The target was a bacterial DUF721 domain-containing protein, possibly a single domain of a longer chain. Its site comprised mainly one helix with the loop and strand that follow it, and the binder was a nanobody (VHH).

Target sequence: MFEPAKNFMFTATSKYKLDDVAMGALICERTRRLIAADYPNFSALWAPLKFKSGSLTIRAQGSSGAELFMQTQTLLLKIQALDLPEKVEHIKIVKV

Starting nanobody sequence: EVQLVESGGGLVQTGDSLRLSCAASGSTSSISVMAWFRQAPGKQRELVARVTSKGDIAYADFAKVRFTISRDTAKQTVYLQMSSLRPEDTAVYYCAVVAGRDVYWGQGTQVTVSS

Backbone model:
């Protein structure tokens, strides 16, 4: 998903490059908002932590990790439908 | 509401090619992503390839060389051309689309590759 097009107030198709920290924060925040909207019962339990090289790391508390594992491919496809400047290619789950 | 119909699966031999098709119908104007997933027995469903409405394509690593995803926007149909098939490609292949905020899944089509 994509498209980055992203987040900008004018109609041109040009984009400014974000550094790695800003890119990671953007992807994590958009994922957090998606989780709050589509998985509200897990919004306090699944926390996007970082994004690097196509990999989005999500921390899952307790037994919610099993549900995140089962939802991973559906969640990934929803994230790829967002218009993000970098592509999320897979989700890494960290359980706590 | 979107309905998906996959077709093109079957039994083939190692080295063969297959083309899978998935036709979307219903409220298709909000489709932003069309994708193929596969699920082998005892394994989790995994992404094979996807294409966005803007034409951006991504493949899983195992698919990058041997598989090609394409889309016919007039027919709202997504294809997966699979070449040089191997026994480890044996799986049920599922079409999936994102339409608005919802994800829709097809019923799946079996691909079996004999050695």
């Amino acid at each position: 998903m994509f498209e980055p097009a992203k987040n900008f107030m004018f109609t041109a198709t040009s984009k400014y490059k974000l550094d790695d920290v800003a890119m990671g924060a953007l992807i994590c925040e958009r994922t957090r908002r998606l989780i709050a909207a589509d998985y509200p019962n897990f919004s306090a339990l699944w926390a996007p932590l970082k994004f690097k090289s196509g990999s989005l790391t999500i921390r899952a508390q307790g037994s919610s990790g099993a549900e995140l594992f089962m939802q991973t491919q559906t969640l990934l496809l929803k994230i790829q439908a967002l218009d993000l400047p970098e592509k999320v290619e897979h989700i890494k789950i960290v359980k706590v | 509401e979107v309905q998906l119909v996959e077709s093109g699966g079957g039994l083939v031999q190692t080295g063969d090619s297959l083309r899978l098709s998935c036709a979307a119908s219903g409220s298709t104007s909000s489709i932003s992503v069309m994708a193929w997933f596969r699920q082998a027995p005892g394994k989790q469903r995994e992404l094979v390839a996807r294409v966005t409405s803007k034409g951006d394509i991504a493949y899983a690593d195992f698919a990058k060389v041997r598989f090609t995803i394409s889309r016919d926007t007039a027919k709202q149909t997504v294809y997966l051309q699979m070449s040089s098939l191997r026994p480890e490609d044996t799986a049920v292949y599922y079409c999936a689309v994102v339409a608005g905020r919802d994800v829709y899944w097809g019923q799946g089509t079996q691909v079996t590759v004999s050695s």

Residues were numbered sequentially along each chain, without an antibody numbering scheme, and all substitutions were in the binder. Structures and outcomes alike came from computational prediction and may differ from real binding.

The first mutant carried V103A in CDR3. Val103 had no assignable contacts, because the starting design could not be placed reliably on the target. The predicted effect on binding was strongly favorable. Ala103 lay lightly against Thr74, Leu77 and Lys78 of the target helix, suggesting that the smaller side chain let CDR3 settle there. This mutant became the working design.

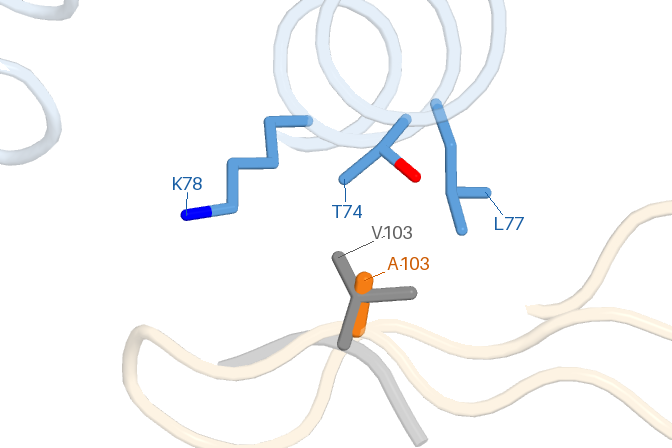
V103A beside target Thr74, Leu77 and Lys78, with the old side chain in gray, the new one in orange and target residues in blue. Throughout, dashed lines are the polar contacts of just the one model drawn; only those that persist from model to model count as bonds in the text.

A96L enlarged a CDR3 alanine that rested against target Leu77. In the model, it appeared to leave the binder much worse at binding. No dependable pose remained, probably because leucine needed more room than the helix allowed, and Ala96 was retained.

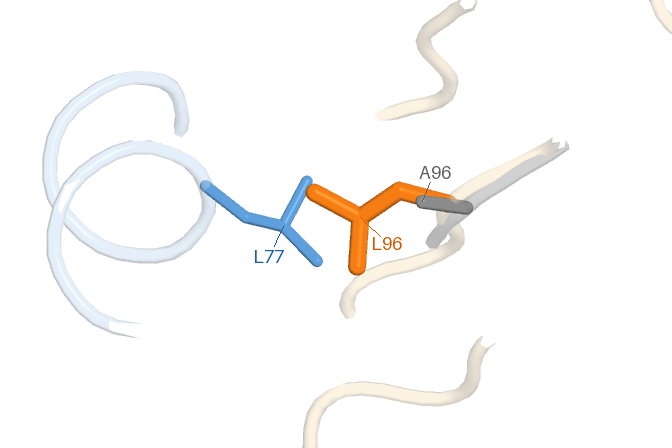
A96L, overlaid on the earlier pose, with target Leu77.

S30N replaced a CDR1 serine that had no persistent contact with the target. According to the prediction, the mutant bound about as well as the working design. Asn30 likewise stayed clear of the target, which plausibly explained the tolerance. The substitution was not carried forward.

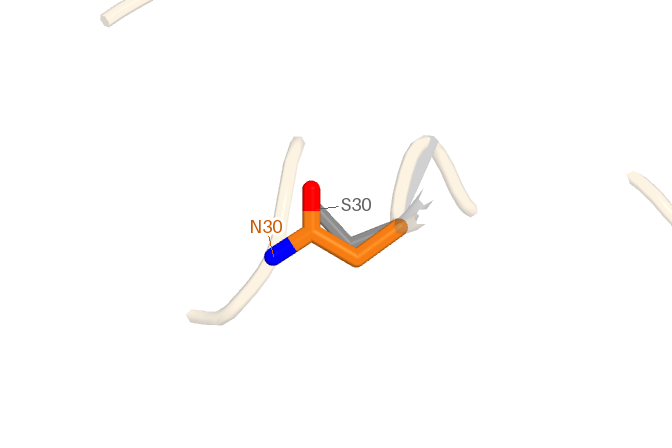
S30N, with no target residue near enough to be drawn.

S32G and A35S together altered CDR1, where Ser32 grazed target Ala81 and Ala35 grazed target Leu77. The modelled complex seemed far more loosely bound. Its pose became uncertain, and the pair was discarded. Glycine may have loosened the loop, or serine may have been too polar beside leucine, but the effects could not be separated.

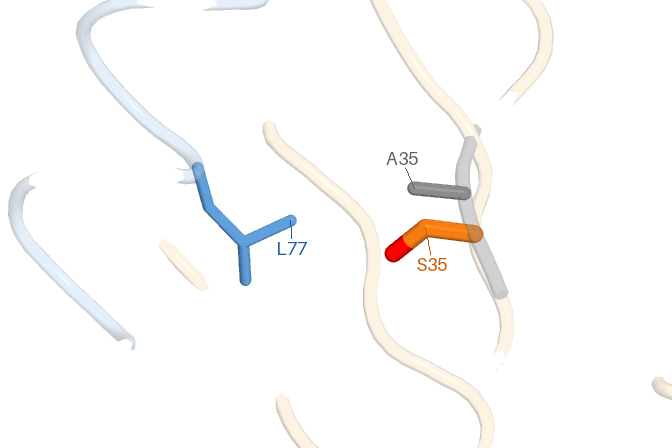
A35S beside target Leu77.

The next mutant combined A58G in CDR2 with R101S in CDR3. Ala58 lay against target Lys87, while Arg101 formed a salt bridge with target Asp38, a hydrogen bond to the backbone of target Ala37 and a backbone hydrogen bond to target Lys78. Predicted binding fell far short of the working design's. No reliable pose was found, and neither substitution was kept. Losing the arginine's polar contacts was a plausible cause, although greater flexibility at Gly58 could also have contributed.

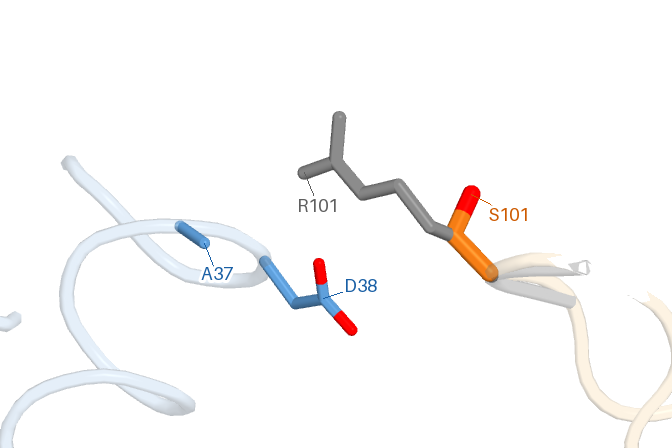
R101S with target Ala37 and Asp38.

D56S replaced a CDR2 aspartate that sat close to the like charge of target Asp83. The computed effect on binding was highly favorable. Ser56 hydrogen-bonded to Asp83, which also gained a salt bridge from binder Arg50 and packing from binder Thr52. Relief of repulsion probably let CDR2 close around this carboxylate, even though binder Ala58 left target Lys87 and binder Lys64 approached that positive charge. The mutant became the working design.

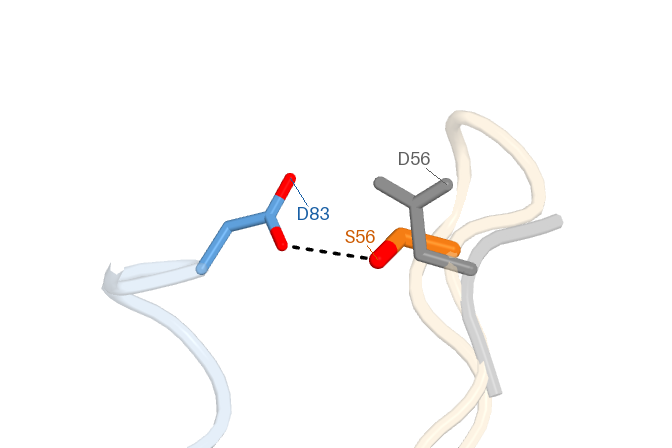
D56S beside target Asp83.

A96G and D102N were introduced together in CDR3, where Ala96 pressed on target Leu77 and Asp102 had no lasting target contact. In the model, the pair appeared to improve binding. Gly96 only brushed Leu77, and Asn102 still made no regular contact. Binder Ala103 now packed against target Lys78, and binder Lys64 was no longer near target Lys87. Removing the methyl group may have let the helix sit closer, though a role for the lost charge could not be excluded. Both substitutions entered the working design.

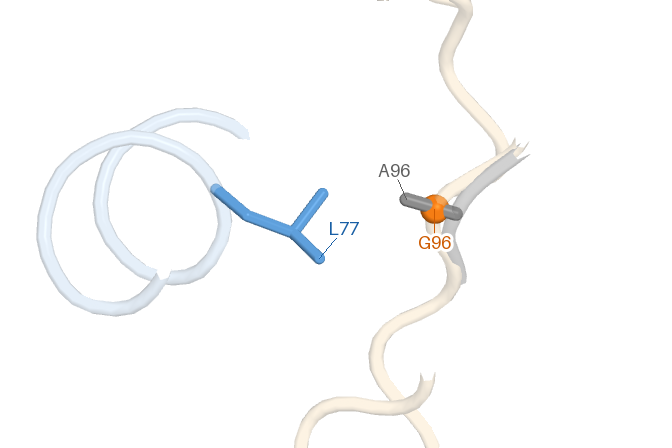
A96G beside target Leu77.

G96W placed tryptophan where the glycine had just reached target Leu77. According to the prediction, this mutant bound far less well than the working design. It had no well-defined pose and was dropped. As with leucine, the likely problem was excess bulk against the helix.

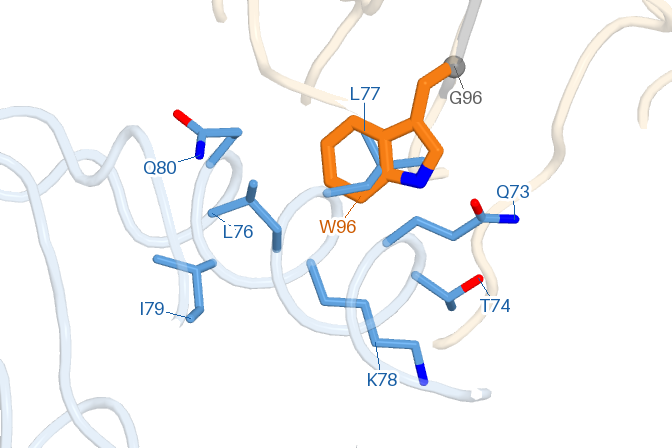
G96W, overlaid on the earlier pose, with the target helix from Gln73 to Gln80.

S56A removed the hydroxyl that hydrogen-bonded to target Asp83. The modelled complex seemed about as tightly bound as before. Ala56 made no consistent contact, and the salt bridge from binder Arg50 to Asp83 also disappeared. The earlier gain from D56S therefore probably owed more to removing a negative charge than to forming these bonds. Ser56 was retained.

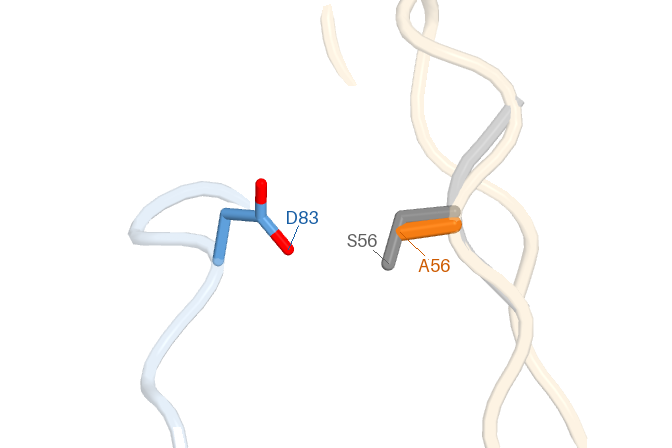
S56A beside target Asp83.

S32M and V33F enlarged neighboring CDR1 residues, of which Ser32 skimmed target Ala81 and Val33 packed against target Gln80 and Ala81. Predicted binding lagged far behind that of the working design. The mutant could not be positioned with confidence and was set aside. Either larger side chain might have crowded the end of the helix.

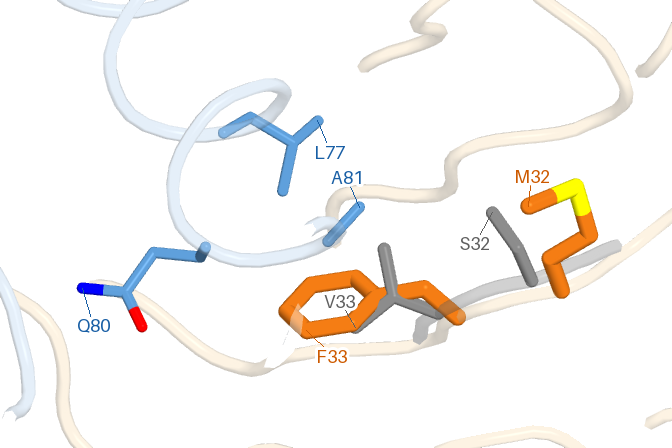
S32M and V33F with target Leu77, Gln80 and Ala81.

R50F replaced the CDR2 arginine that lay along target Gln80 and paired with target Asp83. The predicted effect was strongly unfavorable. Phe50 packed on Gln80 and target Lys87, as binder Ala58 did on Lys87, but framework contacts were lost: Arg45's hydrogen bond to target Gln73, Ala60's packing on target Glu89 and Asp61's salt bridge with Lys87. Because losing the Asp83 salt bridge had been tolerated in S56A, the rigid ring more likely did harm by shifting the binder. Arg50 was kept.

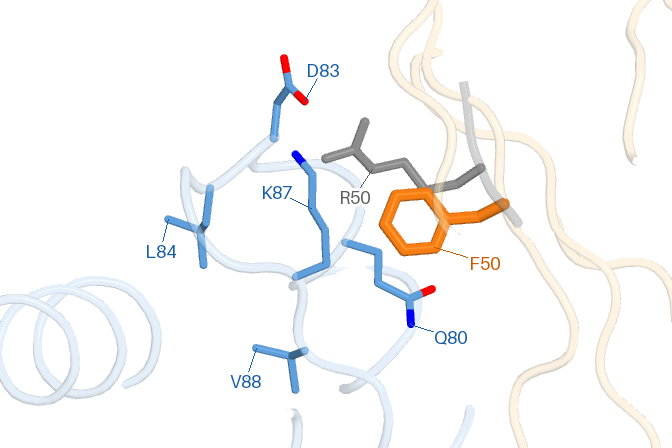
R50F with target Gln80, Asp83 and Lys87.

S32A and G96A changed the residues that lightly touched target Ala81 and Leu77, respectively. In the model, the pair appeared to weaken binding greatly. Ala32 still grazed Ala81 and Ala96 packed against Leu77, but binder Arg45 lost its hydrogen bond to target Gln73 and binder Ala103 its packing on target Lys78. The restored methyl group may have held the helix away, although S32A could have shared responsibility. Neither was adopted.

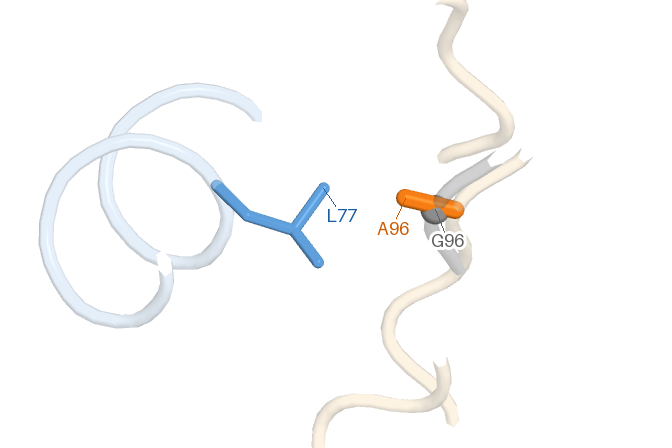
G96A beside target Leu77.

S56D and A103V restored two starting residues, replacing the serine bonded to target Asp83 and the alanine resting on target Lys78. According to the prediction, binding was much poorer than in the working design. Asp56 had no stable contact, while Val103 packed against target Thr74, Leu77 and Lys78. The binder lost Arg45's hydrogen bond to target Gln73, Leu47's packing on target Gln80 and Arg50's salt bridge with Asp83. Charge repulsion and crowding may both have acted, and the pair was discarded.

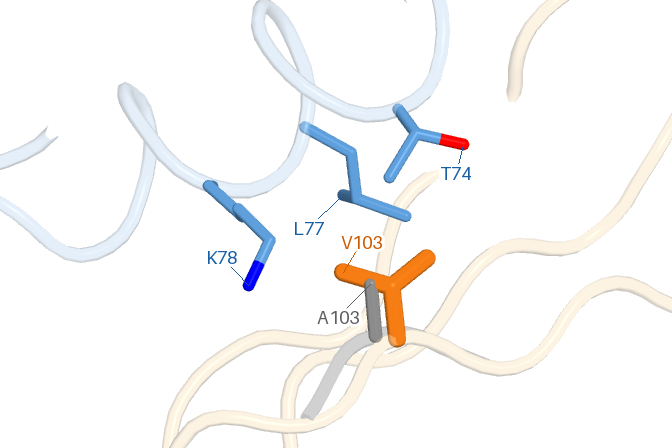
A103V with target Thr74, Leu77 and Lys78.

R50W put tryptophan in place of the arginine that contacted target Gln80 and Asp83. The modelled complex seemed much more loosely bound. No trustworthy pose emerged, again suggesting that a broad ring fitted poorly in the space taken by a flexible, charged chain. The working design was unchanged.

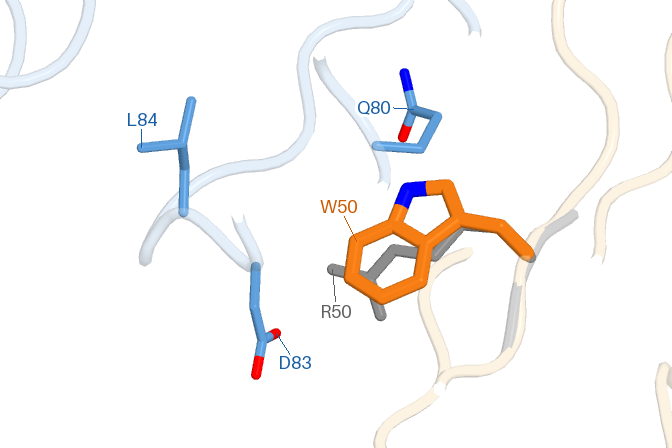
R50W, overlaid on the earlier pose, with target Gln80, Asp83 and Leu84.

R50P replaced the same arginine and was combined with V97I, at a CDR3 valine in marginal contact with target Leu77. Predicted binding fell below that of the working design, though less steeply than with the aromatic residues. Pro50 retained packing on Gln80 without the salt bridge, and Ile97 still only grazed Leu77. Binder Gln44 and Ala58 gained packing on target Phe69 and Lys87, respectively, while binder Arg45 lost its hydrogen bond to target Gln73 and Ala60 left target Glu89. This suggested a shifted framework, attributable to neither substitution alone, and neither was kept.

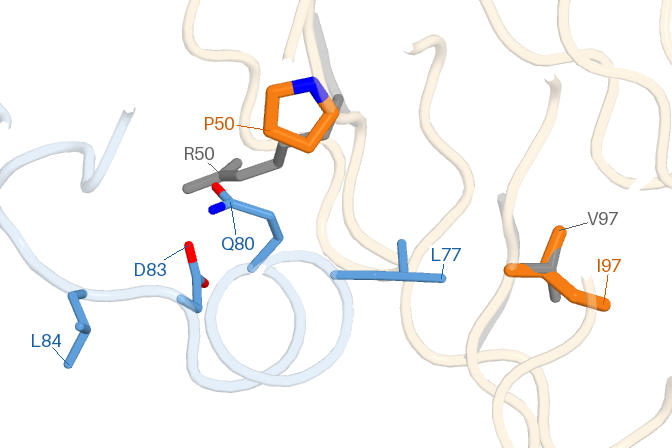
R50P and V97I with target Leu77, Gln80, Asp83 and Leu84.

S32A was next paired with A103V, at the serine skimming target Ala81 and the alanine against target Lys78. The computed effect was markedly unfavorable. Ala32 kept its light contact, and Val103 packed on target Thr74, Leu77 and Lys78. However, binder Val98 lost its packing on Lys78, Trp105 lost its hydrogen bond to Thr74, and Lys64 neared the like charge of target Lys87. Valine may have displaced its neighbors, and the pair was not adopted.

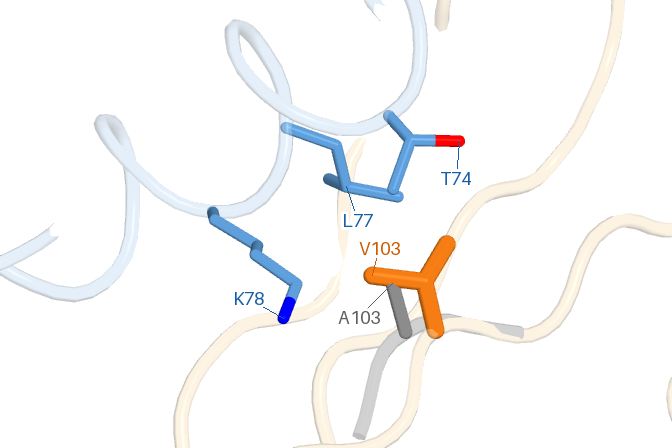
A103V among target Thr74, Leu77 and Lys78.

A103V was also made alone, replacing the alanine that packed on target Lys78. In the model, it appeared to leave the binder far worse at binding. Val103 again contacted target Thr74, Leu77 and Lys78, while the same Val98 and Trp105 contacts were lost, as was binder Ala60's packing on target Glu89. Valine was thus sufficient for a large predicted loss, probably because its branched side chain wedged the surfaces apart. Ala103 was retained.

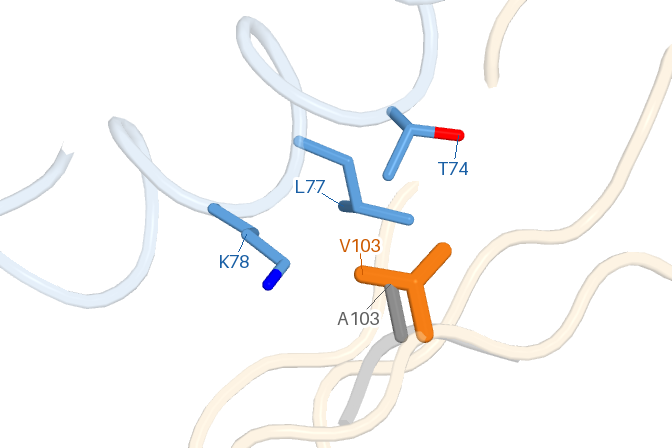
A103V alone, with target Thr74, Leu77 and Lys78.

The best design overall carried D56S, A96G, D102N and V103A. It had a confidently modelled interface and was predicted to bind far better than the starting nanobody.

Final nanobody sequence: EVQLVESGGGLVQTGDSLRLSCAASGSTSSISVMAWFRQAPGKQRELVARVTSKGSIAYADFAKVRFTISRDTAKQTVYLQMSSLRPEDTAVYYCGVVAGRNAYWGQGTQVTVSS

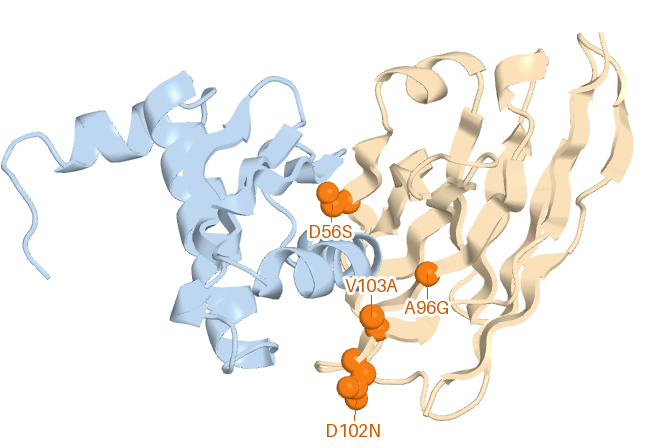
The final complex, with the target in pale blue, the binder in pale orange and side chains differing from the start as orange spheres.

The predictions favored a close, largely nonpolar fit along the target helix. Binder Phe37 covered target Leu76 and Leu77, Val33 met Gln80 and Ala81, Val98 met Leu77, Lys78 and Ala81, and Trp105 lay on Gln73 and Leu77. Hydrogen bonds ran from binder Arg45, Trp105 and the Arg101 backbone to target Gln73, Thr74 and Lys78, respectively. Binder Leu47 and Ala60 packed on target Glu89, and Asp61 paired with target Lys87, although these framework residues were never varied. Near target Asp83, the model preferred arginine at binder position 50 and a small uncharged residue, serine or alanine, at 56. Against the helix it preferred very small residues, alanine at 103 and probably glycine at 96. It disfavored negative charge facing Asp83, aromatic rings at 50, and bulk at 96, 103 and possibly 32 or 33.